Nanobody substitutions against ribosomal protein bS16

The target is the bacterial small ribosomal subunit protein bS16: MVKIRLKRMGAKKRPFYRVVVADSRSPRDGRFIEEIGTYDPLAEPAAIQINTERALHWLETGAQPSDTARSLLRKAGVMREFHERRAGRNSQ

The starting nanobody, numbered sequentially along its chain, is: QVQLVESGGGLVQAEGSLRLSCLVSGDISDFEYIGWYRQAPGKQREFVARILDDGGIQYADSVRGRFTISKDNSKKTLYLQMGSLQPEDTAVYYCRLKFIDDYWGQGTQVTVSS

Every structure and binding outcome here comes from computation rather than experiment.

What does D30G+E32A+L52Y do to the starting nanobody? It is predicted to bind far better and becomes the template, the design that later trials build on and are compared with. In CDR1, D30 had no steady partner, whereas G30 makes a backbone hydrogen bond to target Y39, and S29 gains one to target T68. A32 gives up the glutamate's contacts with target Y17 and Y39 to sit against P41 and L42. In CDR2, Y52 keeps target K13 but leaves P15. Smaller side chains may let CDR1 settle closer, though no substitution can be credited alone.

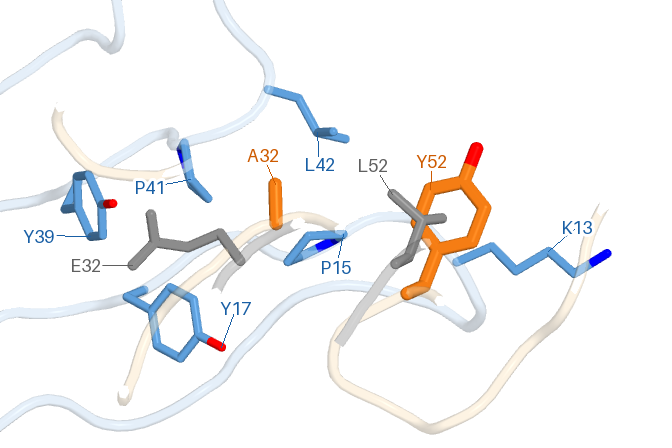
E32A and L52Y near target K13, Y39, P41 and L42, with old side chains gray, new ones orange and target residues blue. The close-ups each come from a single predicted structure, whose polar contacts are dashed; the text follows the consensus of the predictions, so the two can differ.

How does G30L+Y52W+D54W fare? It ranks far lower, and the pose shifts. L30 only grazes target T68, and the backbone bonds from binder positions 29 and 30 disappear. W52 moves from target K13 to P15 and L42. W54 rests on K13 but lacks the aspartate's salt bridge to target R8 and its bond to the K13 backbone. Added bulk seems a poor exchange for these polar contacts.

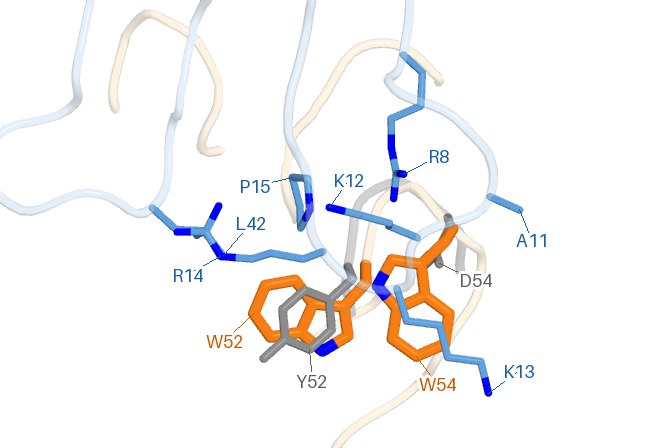
D54W and Y52W near target R8, K13, P15 and L42.

What about Y52W+D54L+G56A, all in CDR2? Predicted affinity is far lower, and the model cannot place the nanobody reliably. In the template, all three positions lie by target K13, although G56 hardly reaches it. Leucine cannot replace D54's salt bridge to target R8, which is one plausible cause.

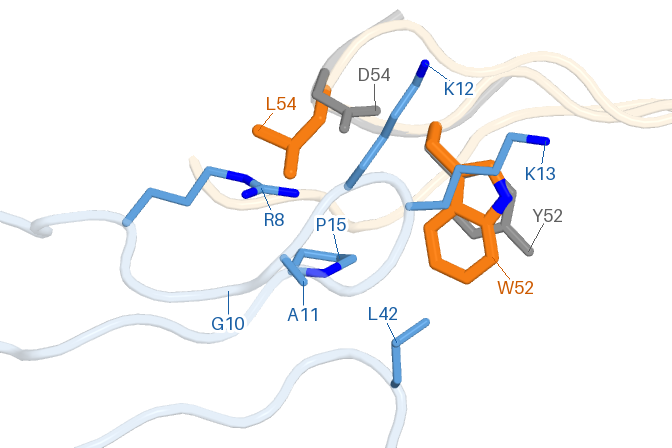
Y52W and D54L laid onto the template's pose, near target R8, K12 and K13.

Does S29V+Y52G+D54R help? This variant is far less likely to bind, by the model, and its position is uncertain. Glycine removes the ring that lay against target K13, and arginine brings positive charge to a site lined by target R8, K12 and K13. Valine also adds branching where the binder's backbone met target T68.

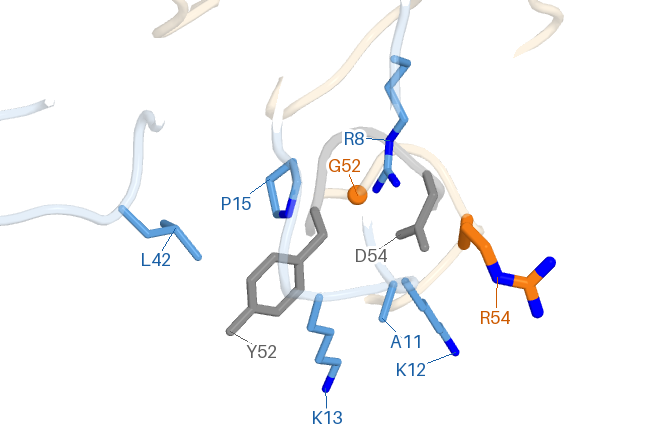
D54R and Y52G near target R8, K12 and K13.

What happens with G30P+F99R+I100W? It scores below the template. P30 keeps the backbone bond to target Y39 and adds contacts with L6, Y17 and T68, while W100 in CDR3 extends the isoleucine's reach to target I48 and S71. However, R99 loses the phenylalanine's contact with target T68, and S29 loses its bond to the same residue. These losses may outweigh the extra hydrophobic contact.

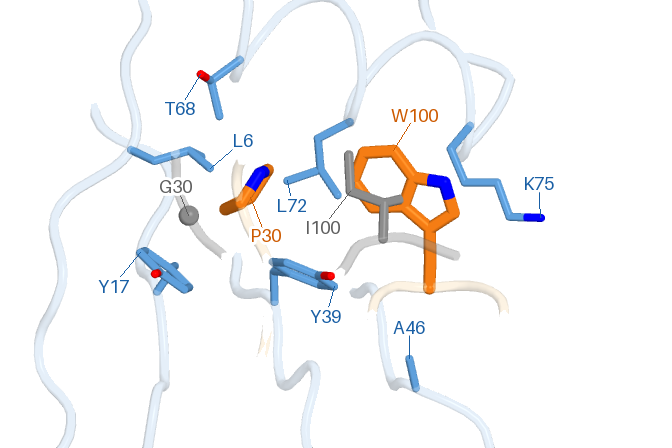
I100W and G30P near target L6, Y17, Y39, T68 and L72.

Where does D54E+D102R land? It ranks higher and becomes the template. In CDR3, D102 sat near target E44, acid beside acid, whereas R102 forms a salt bridge with it. Binder K98 also gains a bridge to E44 and contact with L42. E54 keeps the bond to the target's K13 backbone and lies against R8 and K12, without the former salt bridge. Relieving the repulsion is a likely explanation, but neither substitution was tried alone.

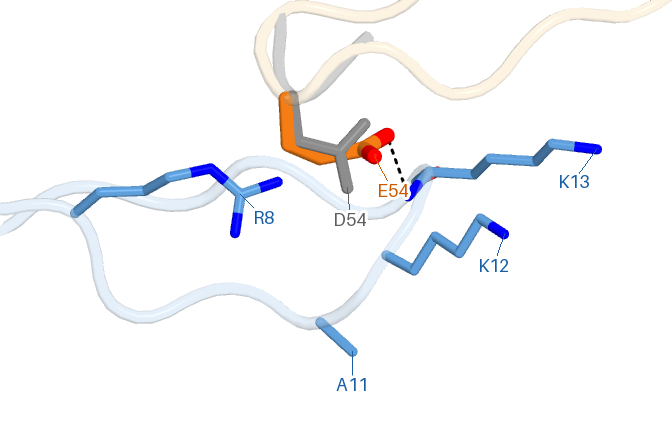
D54E near target R8, K12 and K13.

How does the model respond to A32Y+Y33F+D53K? It predicts far worse binding and settles on no dependable pose. In CDR2, D53 formed a salt bridge with target R8 and a hydrogen bond with Y17, so lysine probably turns attraction into repulsion. In CDR1, tyrosine may crowd the spot where A32 met target P41 and L42, while F33 keeps a ring but drops the hydroxyl.

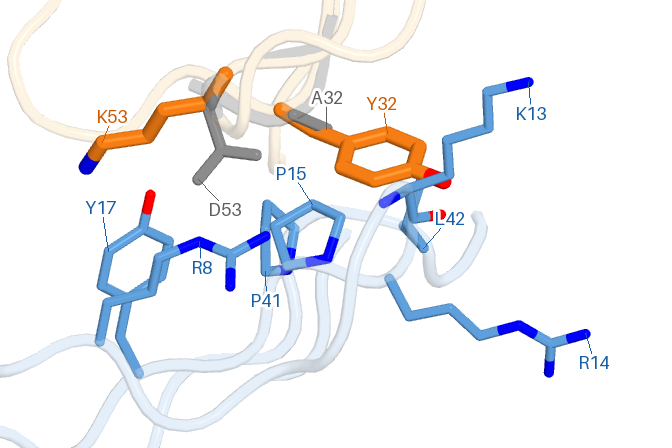
A32Y and D53K laid onto the template's pose, near target R8, Y17, P41 and L42.

Is D27N+G30V an improvement? It scores far below the template. N27 replaces a like-charge pairing with target D67 by a hydrogen bond, which looks favorable. But V30, though it touches target Y17 and T68, loses the backbone bond to Y39. S29 also lets go of target T68, and A32 of L42, suggesting that valine disturbs how CDR1 sits.

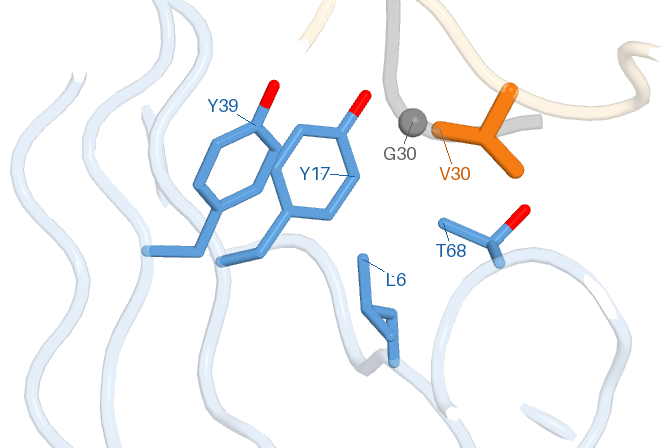
G30V near target L6, Y17, Y39 and T68.

What comes of G56T+F99I+I100P? The result ranks far lower. P100 retains the isoleucine's contacts with target Y39, L72 and K75, but loses the backbone bond to Y39; proline has no amide hydrogen to donate. I99 only brushes target T68. T56 leans on target K13 while neighboring binder I57 loses its bond there. New bonds from binder D101 to target S71 and R74 apparently do not compensate.

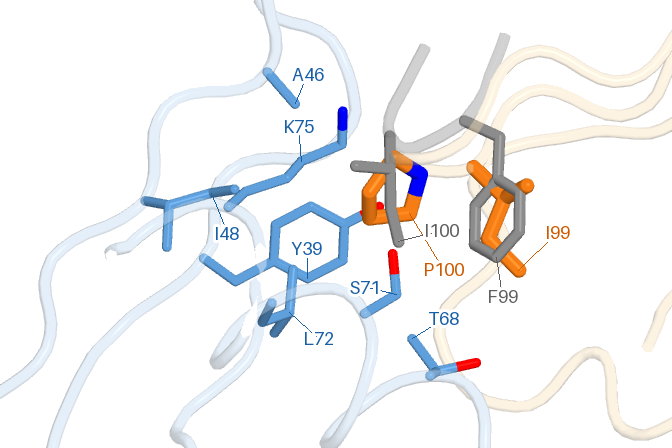
I100P and F99I near target Y39, T68, L72 and K75.

And G30R+Y52H+G56D? Predicted affinity falls far below the template's, with no trustworthy arrangement of the complex. Arginine puts a long side chain where G30's backbone met target Y39, and histidine offers target K13 a smaller ring. An acid at binder position 56 might suit the nearby target lysines, but any benefit is hidden in this combination.

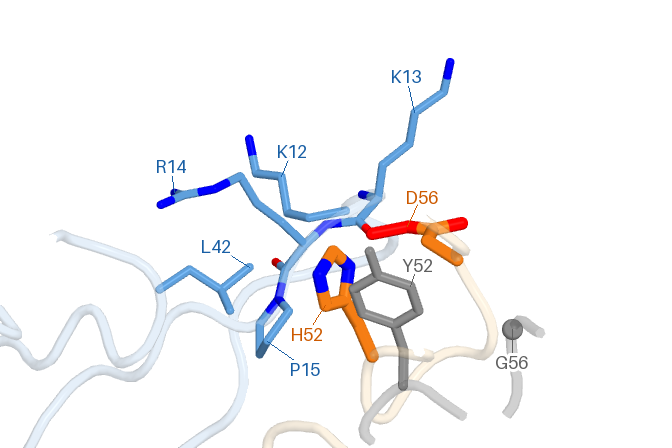
Y52H and G56D near target K12, K13 and P15.

How about S29K+Y33Q+D53Y? It is predicted to bind far worse, and the model is unsure where it sits. Tyrosine removes the charge with which D53 paired with target R8, glutamine removes the ring against target L42, and lysine adds length beside target T68. Any of these could contribute.

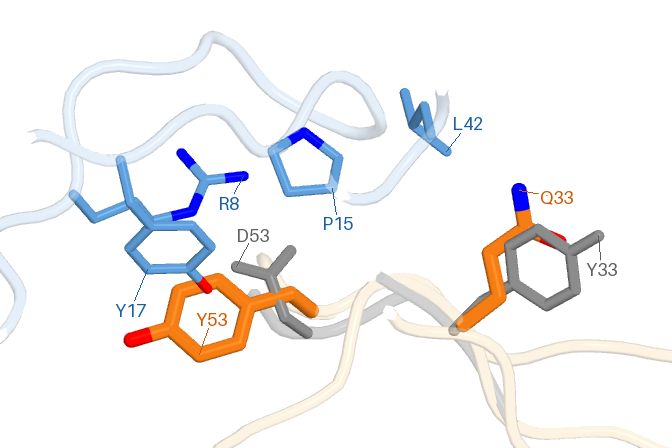
D53Y and Y33Q laid onto the template's pose, near target R8, Y17 and L42.

What is the effect of F31M+I57Q+R96N? It scores above the template and takes its place. M31 in CDR1, like the phenylalanine, only skims the target around P15 and Y17. Q57 in CDR2 keeps the backbone bond to target K13, and N96 in CDR3 drops a faint contact with target E44. Binder I100 regains target S71, but K98 loses its L42 contact and E44 salt bridge. The contacts do not explain the gain.

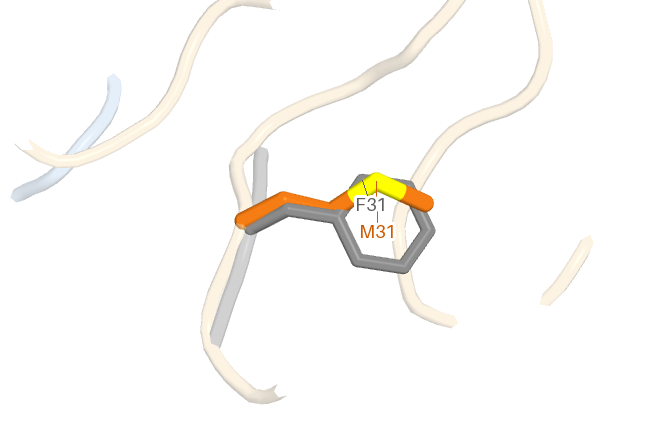
F31M, with no target residue close enough to be drawn.

How does G30M+Y33I+D53W compare? It ranks far lower and yields no reliable complex. Tryptophan cannot reproduce D53's salt bridge to target R8, isoleucine changes the shape presented to target L42, and methionine adds bulk where glycine bonded to target Y39. Greater hydrophobicity seems unable to stand in for those specific fits.

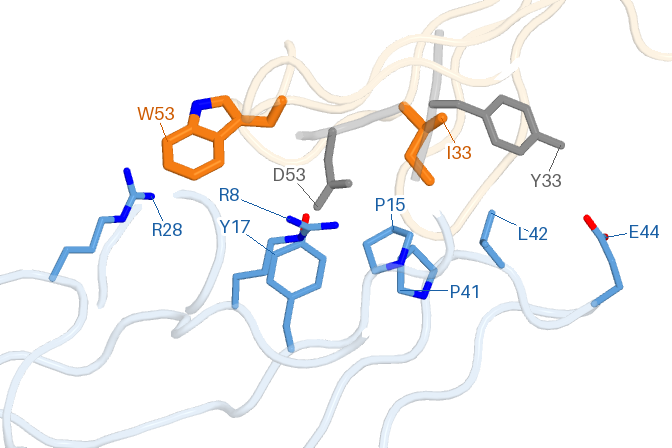
D53W and Y33I near target R8, Y17 and L42.

What does D53G+D101Y bring? Binding is far less likely, by the model, which leaves the pose unresolved. Both substitutions remove an acid from a salt bridge: D53 with target R8, and D101 in CDR3 with target K75. Glycine adds no bulk, so the trouble at position 53 may be the missing carboxylate, though D101Y could share the blame.

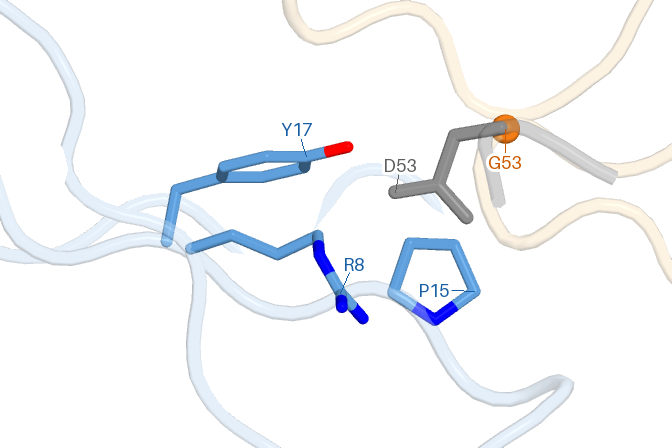
D53G near target R8, P15 and Y17.

What about M31I+A32S+K98G? It scores far below the template and cannot be positioned with confidence. In CDR3, K98 hydrogen-bonded to the backbone of target P41 and A43 and lay against E44, and glycine removes its entire side chain. Serine makes A32's nonpolar contact with target P41 and L42 more polar, while I31 alters a marginal contact. Together they may loosen the hold on this target loop.

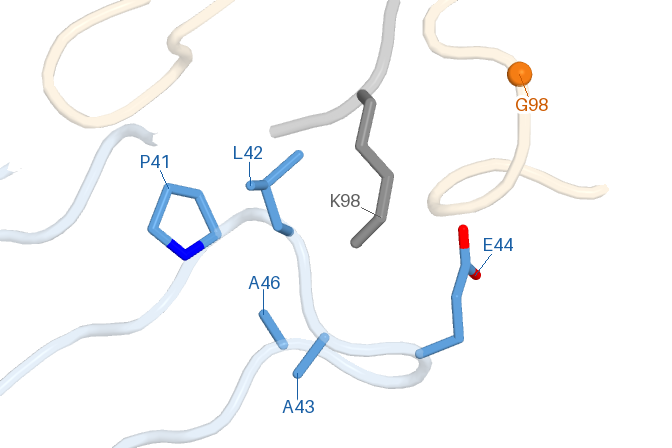
K98G laid onto the template's pose, near target P41, A43 and E44.

How does S29G+F99L do? It is predicted to bind worse. G29 keeps the backbone bond to target T68, so that bond does not require serine. L99 gains a backbone bond to target Y39 but loses the ring's contact with T68. Despite further new hydrogen bonds from CDR1, the lost ring or a floppier loop may tip the balance.

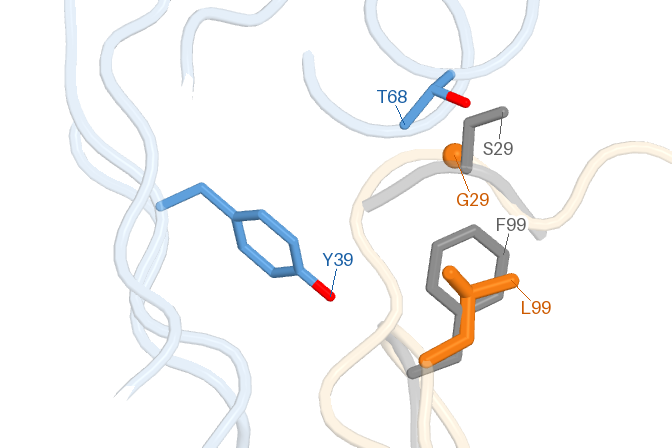
F99L and S29G near target Y39 and T68.

The best design carries D30G+F31M+E32A+L52Y+D54E+I57Q+R96N+D102R and is predicted to bind far better than the start, with a confidently modelled interface.

Its sequence is: QVQLVESGGGLVQAEGSLRLSCLVSGDISGMAYIGWYRQAPGKQREFVARIYDEGGQQYADSVRGRFTISKDNSKKTLYLQMGSLQPEDTAVYYCNLKFIDRYWGQGTQVTVSS

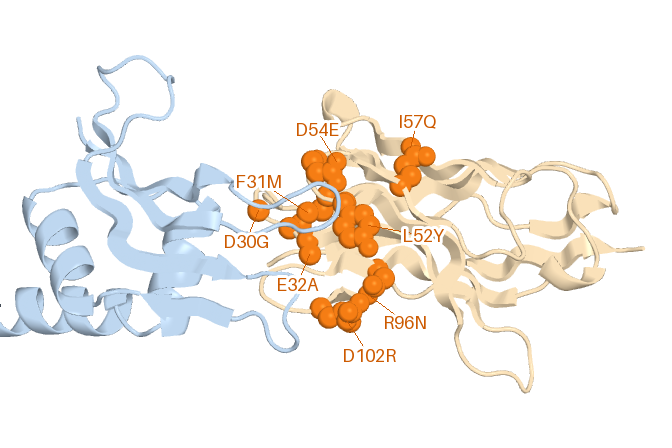
The final complex, with the target pale blue, the binder pale orange and side chains that differ from the start as orange spheres.

Since substitutions always came in groups, the lessons for each position are inferences. In CDR1, the predictions favor glycine at 30 and alanine at 32, with backbone bonds from positions 29 and 30 to target T68 and Y39, and Y33 against target L42. In CDR2, they favor Y52 beside target K13 and acids at 53 and 54 facing the basic patch of R8, K12 and K13. Every variant that replaced D53 lost a reliable pose.

In CDR3, the predictions favor F99 against target T68 and a hydrophobic residue at 100, such as isoleucine, that meets target Y39, L72 and K75 while keeping its backbone bond. They also favor matched charges, with D101 opposite target K75, and K98 and R102 by the loop bearing target E44. The changes to avoid, by the model, are larger residues at 30 or 32, loss of either CDR2 acid, and side-chain contacts gained at the cost of backbone hydrogen bonds.